Designing a nanobody against a plasmid stabilization protein

The starting design is a 124-residue nanobody (VHH), modelled against a plasmid stabilization protein from Candidatus Yanofskybacteria, possibly just one domain of it.

Target: MNWSVIITEKAKKSLRRIPRSDYNIISNIIDKLKLNPFLSSVQKLKADTDTWRLRTGNYRIFLKLFPNEKVVFVLNVKRRTATTY

Starting design: QVQLQESGGGLVQTGGSLRLSCKASGRLSSDYAVAWSRQAPGKQREFVASIFLKNGRTYYSGSVKGRFTVSRDNAKETVYLQMNDLKPEDSAVYYCAAFKIFTGLSLDDSSEYWGRGTQVTVSS

Here is the predicted structure of the unmutated complex.
């Protein structure tokens, strides 16, 4: 039932640069996605893919979901700015 | 650790076909997904196609769906990208990548391995 995770090197690099408390929050949210990816504040991006955006505090987490494989693909983590609201 | 090498790129006319290969020097076990991406000069790298090795399921970007096919040869540790009905906008360096699937978030282990790329050029 639990989902597995792929995480890009780009997303990992971003996560290494943030405060530990923010990392712990993001890690806990990803763990919750592994149980049910649709319980979070997830928004589908309007590109030509199933790319989703998850808002958490000062961050946006960009994801792809693969329900058949039960995989959450973490594409990027960005800090909120005027362009990422 | 996995090392990847792409091959099969070249020059082809519009409407033509090419088959790219992505050969792994290490084992690609079922806990990997393999993806093709491409990057044209002055543009960001974009997703093209992928295959999950556990179940063989494939995914395609909208711009290539119906024209490109990704497949795997389990015996040779090779993933292929068959590209048909090529267009000038398909011209790019094509990269394959292997992404390890984890049960949890890990920042310390390498999880993403890239080839050096192969050039595809589609002339008018």
């Amino acid at each position: 039932m639990n989902w597995s995770v792929i995480i890009t090197e780009k997303a990992k690099k971003s996560l290494r640069r943030i405060p530990r408390s923010d990392y712990n929050i993001i890690s806990n949210i990803i763990d919750k996605l592994k149980l049910n990816p649709f319980l979070s504040s997830v928004q589908k991006l309007k590109a030509d893919t199933d790319t989703w955006r998850l808002r958490t505090g000062n961050y946006r987490i960009f994801l792809k979901l693969f329900p058949n494989e039960k995989v959450v693909f973490v594409l990027n983590v960005k800090r909120r700015t005027a362009t990422t609201y | 650790q996995v090392q990847l090498q792409e091959s099969g790129g070249g020059l082809v006319q519009t409407g033509g076909s090419l088959r790219l290969s992505c050969k792994a020097s290490g084992r690609l076990s079922s806990d990997y997904a393999v993806a093709w991406s491409r990057q044209a000069p002055g543009k960001q790298r974009e997703f093209v196609a992928s295959i999950f090795l556990k179940n063989g399921r494939t995914y395609y970007s909208g711009s290539v769906k119906g024209r490109f096919t990704v497949s795997r040869d389990n015996a040779k540790e090779t993933v292929y990208l068959q590209m048909n009905d090529l267009k000038p906008e398909d011209s790019a360096v094509y990269y394959c990548a292997a992404f390890k699937i984890f049960t949890g978030l890990s920042l310390d282990d390498s999880s993403e391995y890239w080839g050096r790329g192969t050039q595809v050029t589609v002339s008018s």

The nanobody's CDR2 loop sits against the target's F66, N68, E69 and V71. Its CDR3 runs along the target strand containing V5, I6 and I7, then reaches helical residues including K12, L15 and Y23. Numbering is sequential along each chain, not by an antibody scheme. All structures and outcomes here are computed, and none has been measured. Each variant is made from, and compared with, the best design so far.

Problem: The binder's R57 lies against the target's N68 and E69, and its L105 against I7, Y23 and S27. What does R57K+L105Y do?

Solution: The predicted effect is strongly negative, and the variant has no reliable placement. Lysine keeps the charge, so tyrosine's bulk may be responsible, but neither mutation is tested alone.

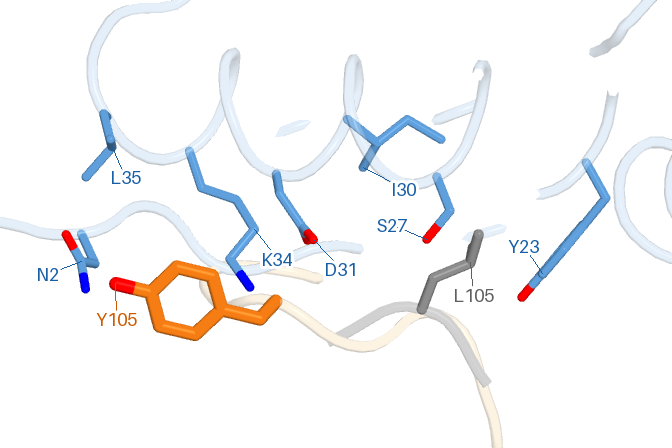
L105Y, overlaid on the earlier pose near the target's Y23, S27 and I30, with the old side chain gray, the new one orange and target residues blue. In every panel, a dashed line is a polar contact in that particular model; the text counts only contacts that most of the models share.

Problem: The binder's F99 rests on the target's I6 and F73. How does F99H fare?

Solution: It has a large negative predicted effect, leaving the binding position uncertain. Histidine's smaller, polar ring probably suits this hydrophobic patch poorly.

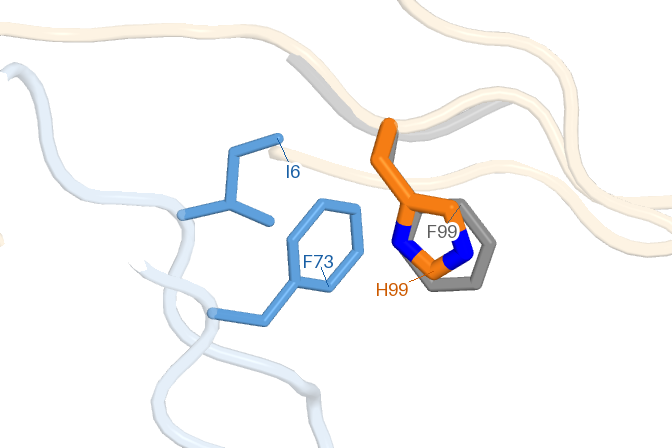
F99H beside the target's I6 and F73.

Problem: What if F99I changes that same contact with I6 and F73?

Solution: Again the predicted effect is sharply negative, with no dependable arrangement. Isoleucine is hydrophobic, so phenylalanine's flat shape and reach seem to matter too.

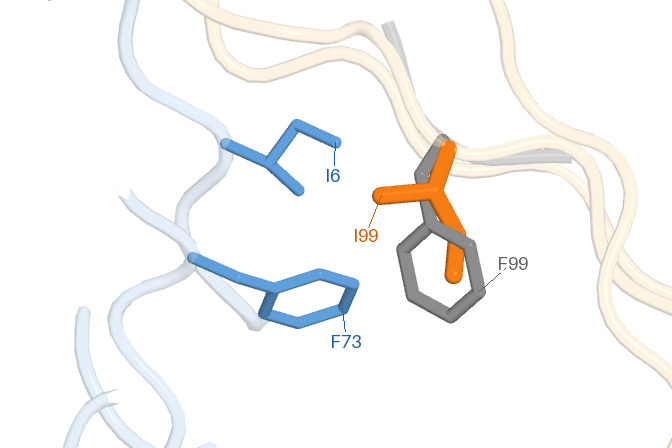
F99I overlaid on the earlier pose, with the target's I6 and F73.

Problem: The binder's Y59 touches the target's F66 and E69 and hydrogen-bonds to E69. Its S111 hydrogen-bonds to K12 and the I7 backbone. What follows from Y59N+S111G?

Solution: The predicted effect is very negative, and docking becomes uncertain. Losing either the aromatic ring or serine's hydroxyl could explain it.

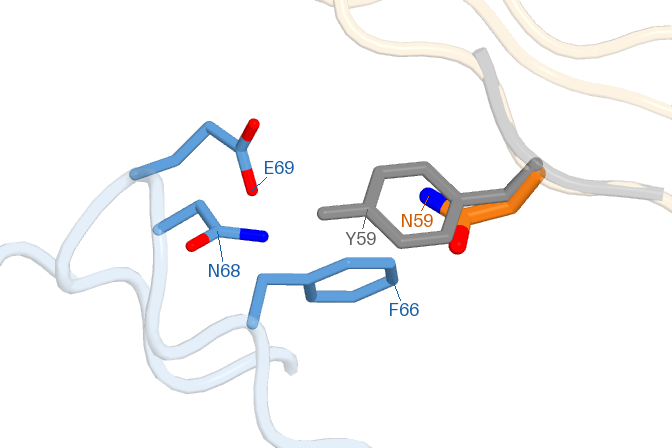
Y59N overlaid on the earlier pose, with the target's F66 and E69.

Problem: The binder's L107 nestles among the target's K12, L15 and Y23, with a backbone hydrogen bond to R16, while F99 meets I6 and F73. How does F99Y+L107F compare?

Solution: This pair is strongly negative in the prediction and cannot be placed reliably. Both side chains grow, and either may crowd its site.

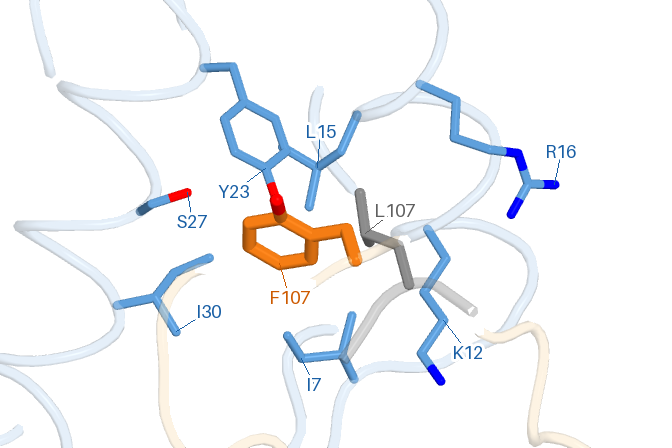
L107F among the target's K12, L15, R16 and Y23.

Problem: The binder's F102 forms a backbone-to-backbone hydrogen bond with the target's V5. What does F102L do?

Solution: The predicted effect is positive, making this the best design so far. L102 keeps the same bond, so the contacts do not explain the gain. A smaller hydrophobic side chain may fit more easily beside the strand.

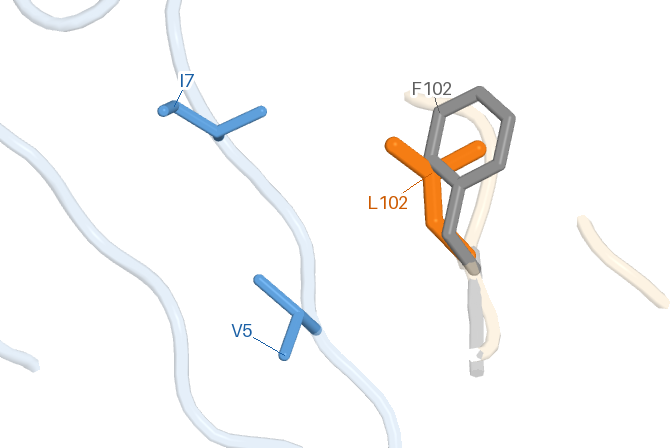
F102L beside the target's V5 and I7.

Problem: The binder's F52 covers the target's F66, E69 and V71, while Y59 meets F66 and E69. What comes of F52T+Y59D?

Solution: A large negative effect is predicted, with no trustworthy complex. Both rings disappear, and aspartate may also repel E69.

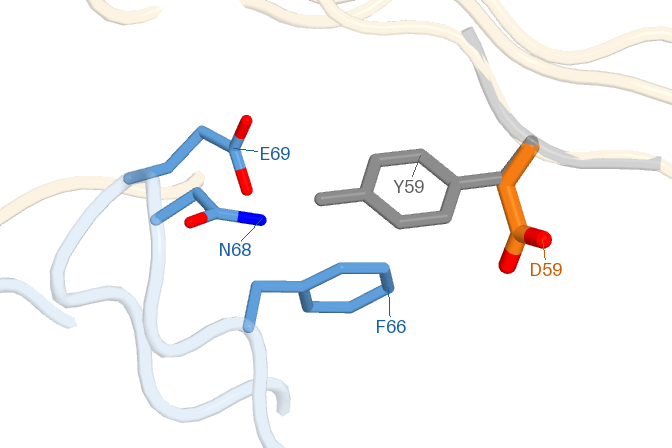
Y59D overlaid on the earlier pose, with the target's F66 and E69.

Problem: The binder's L102 pairs through its backbone with the target's V5. How does L102S fare?

Solution: The predicted effect is negative, even though S102 keeps that pairing and adds a hydrogen bond to the V5 backbone. The extra bond apparently does not make up for lost hydrophobic bulk.

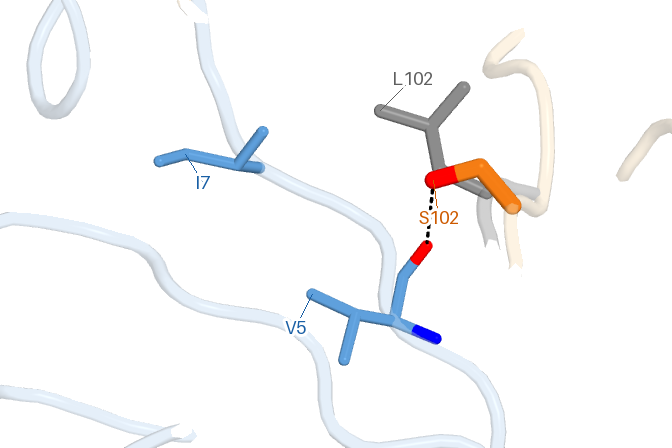
L102S beside the target's V5 and I7.

Problem: The binder's N55 touches and hydrogen-bonds to the target's E69, and F52 contacts F66, E69 and V71. What about F52S+N55Y?

Solution: The prediction is heavily negative, and the nanobody's position is unresolved. Serine probably leaves a gap, while tyrosine may disrupt the bond to E69.

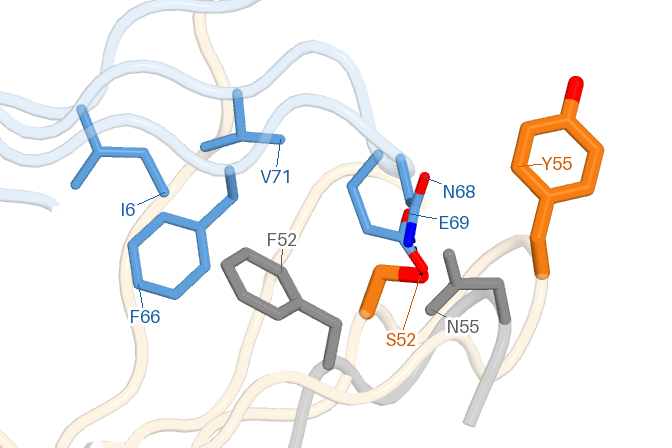
F52S+N55Y near the target's F66, E69 and V71.

Problem: The binder's Y59 hydrogen-bonds to the target's E69, and D109 makes a backbone hydrogen bond with K12. What does Y59F+D109N change?

Solution: Although both mutations are conservative, the predicted effect is strongly negative, without a settled pose. The missing hydroxyl or the lost negative charge near K12 could be responsible.

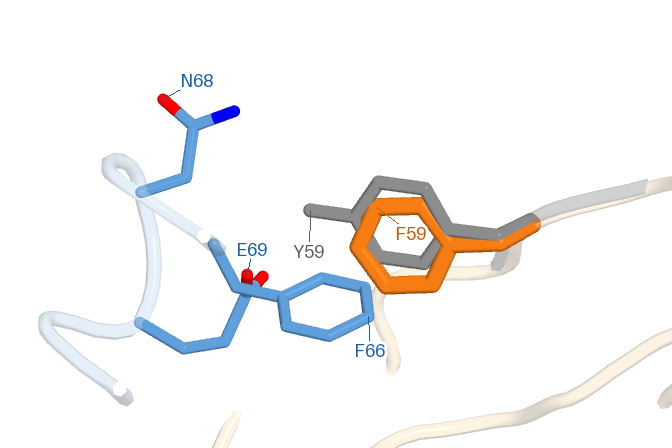
Y59F overlaid on the earlier pose, with the target's F66 and E69.

Problem: The binder's S110 only grazes the target's E9 and K12, while L102 bonds to V5. How does L102I+S110P do?

Solution: Its predicted effect is large and negative. I102 loses the backbone bond and merely brushes S4 and V5, P110 makes no lasting contact, and the binder's E112 sits near the like-charged E9. Proline may distort the loop, though isoleucine could contribute.

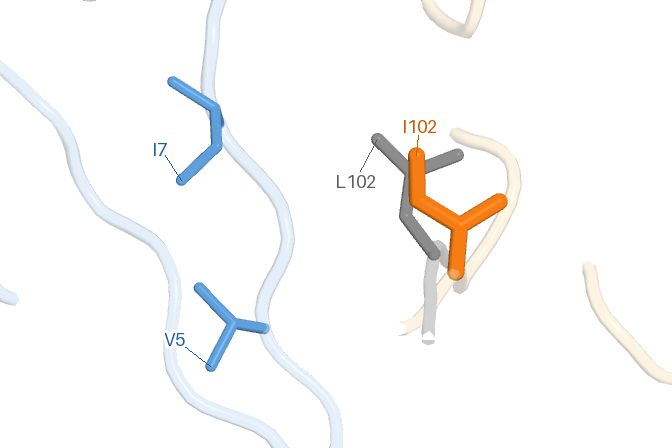
L102I beside the target's V5 and I7.

Problem: What does F52Y do to the binder's contact with the target's F66, E69 and V71?

Solution: The predicted effect is strongly negative, and no convincing placement emerges. Only a hydroxyl is added, suggesting a site too tight or too nonpolar for it.

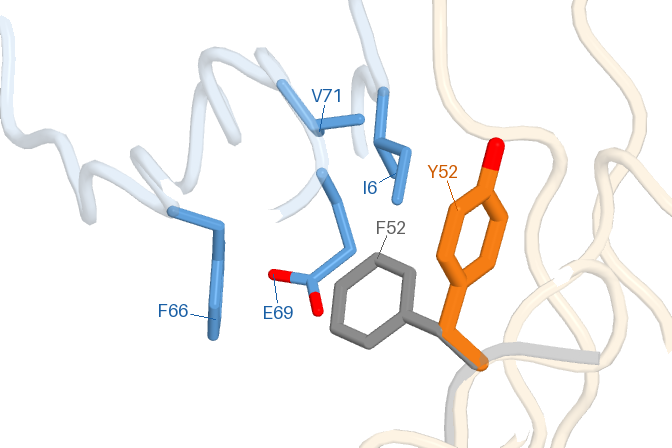
F52Y overlaid on the earlier pose, with the target's F66, E69 and V71.

Problem: The binder's I101 sits against the target's I6 and V71. How does I101F compare?

Solution: The predicted effect is steeply negative, leaving the docking in doubt. A rigid ring probably overfills the space.

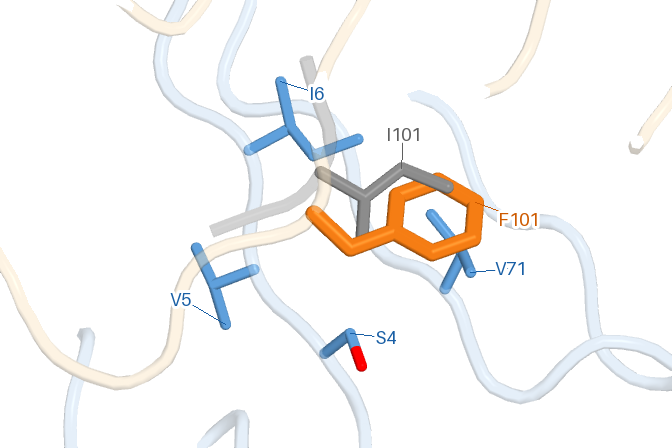
I101F near the target's I6 and V71.

Problem: The binder's A33, in CDR1, scarcely reaches the target's I6, and G104 lightly brushes V5 and K34. What results from A33L+G104S?

Solution: A positive effect is predicted, and this becomes the best design so far. L33 now presses against I6 and F73, S104 remains marginal, and the binder's L105 loses a contact with I30. Leucine plausibly fills spare room, although serine may also help.

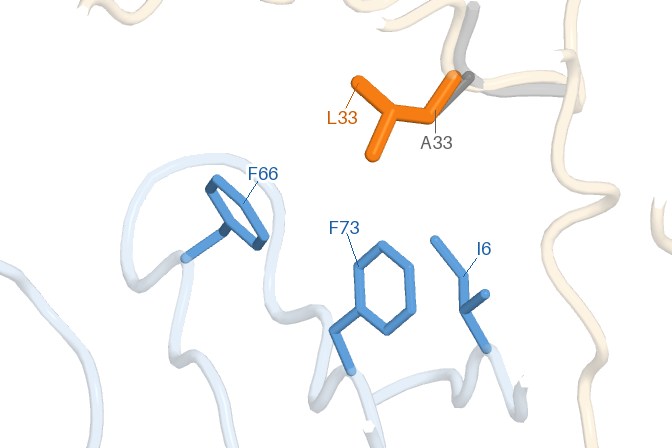
A33L near the target's I6, F66 and F73.

Problem: The binder's S106 skims the target's I7 and K12, and S111 hydrogen-bonds to the I7 backbone. What does S106V+S111D do?

Solution: The predicted effect is very negative, with no credible pose. Aspartate cannot donate serine's hydrogen bond, and valine may crowd the loop.

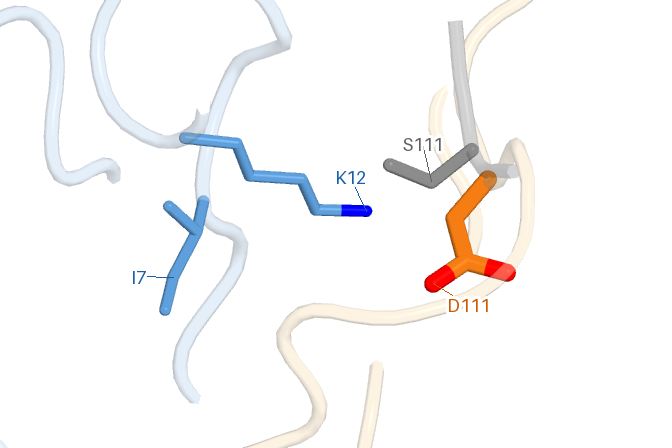
S111D beside the target's I7 and K12.

Problem: The binder's L33 meets the target's I6 and F73. Its E112 touches T8 and E9 and hydrogen-bonds to the E9 backbone. How does L33F+E112F fare?

Solution: It is strongly negative in the prediction, and the complex is poorly defined. F33 may be too big, or the lost hydrogen bond may matter.

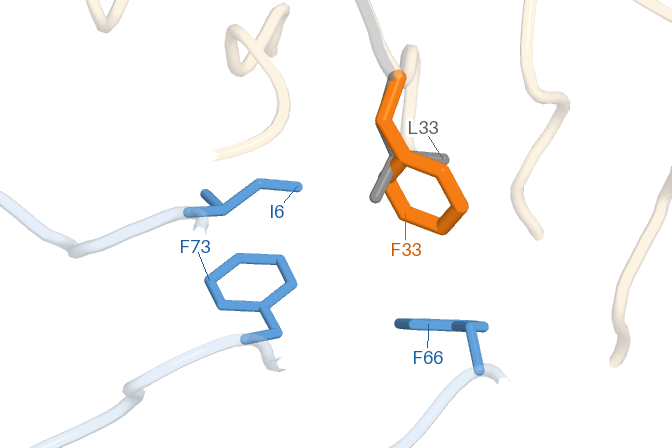
L33F overlaid on the earlier pose, with the target's I6 and F73.

Problem: With the binder's F52 on the target's F66, E69 and V71, and S111 bonded to the I7 backbone, what does F52Y+S111H do?

Solution: The predicted effect is large and negative, with placement again uncertain. F52Y did similar damage alone, so this says little about histidine.

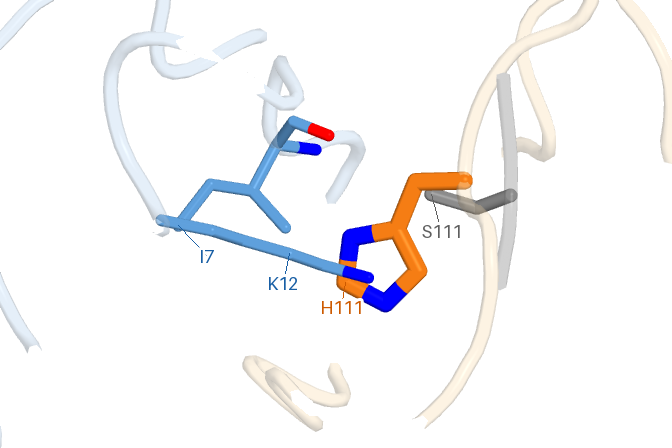
S111H overlaid on the earlier pose, with the target's I7 and K12.

Problem: The binder's L102 shares a backbone bond with the target's V5, and S110 hardly touches K12. What comes of L102V+S110E?

Solution: The predicted effect is positive, and both mutations are kept. V102 retains the bond and now also nestles against V5, E110 has no persistent contact, and the binder's E112 loses touch with T8. Valine's compact, strand-favoring shape may help, but its contribution is not isolated.

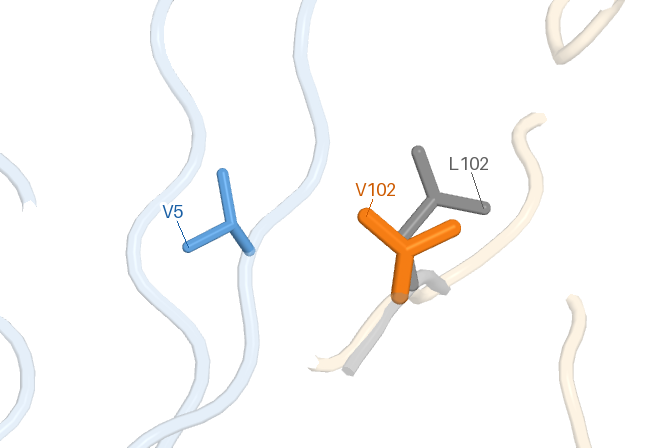
L102V beside the target's V5.

That variant is the best overall. It carries A33L+F102V+G104S+S110E relative to the start, with a large positive predicted effect and a confidently modelled interface.

Final design: QVQLQESGGGLVQTGGSLRLSCKASGRLSSDYLVAWSRQAPGKQREFVASIFLKNGRTYYSGSVKGRFTVSRDNAKETVYLQMNDLKPEDSAVYYCAAFKIVTSLSLDDESEYWGRGTQVTVSS

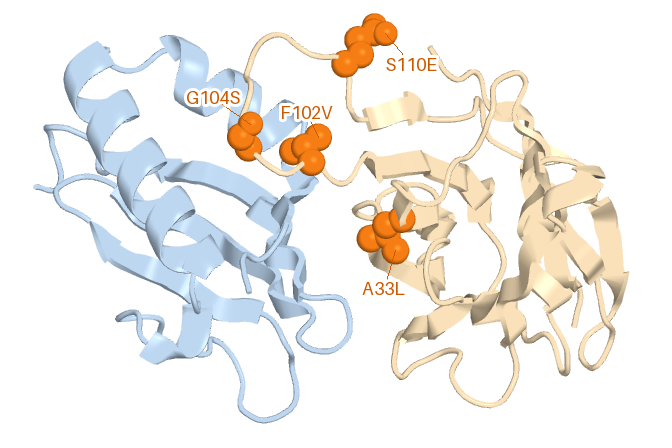
The final complex, with the target pale blue, the binder pale orange and side chains that differ from the start as orange spheres.

The predictions favor closely fitted hydrophobic side chains over the target's I6, F66, V71 and F73: the binder's F52, F99 and I101, with support for L33 from a paired change. Single mutations argue against a hydroxyl at 52, histidine or isoleucine at 99, and phenylalanine at 101. At 102, they favor a modest aliphatic side chain, leucine or probably valine, over phenylalanine or serine, with the backbone bond to the target's V5 intact.

The other preferences rest on paired mutations and are less certain. The modelled interface surrounds the target's E69 with the binder's hydrogen-bonding N55 and Y59 and a salt bridge from R57. It sets leucines 105 and 107 against the target's Y23 and its neighbors, and polar D109, S111 and E112 around the target's K12 and E9. The predictions favor keeping these, and suggest avoiding aromatic replacements for those leucines, an acid at 59 or 111, and proline at 110.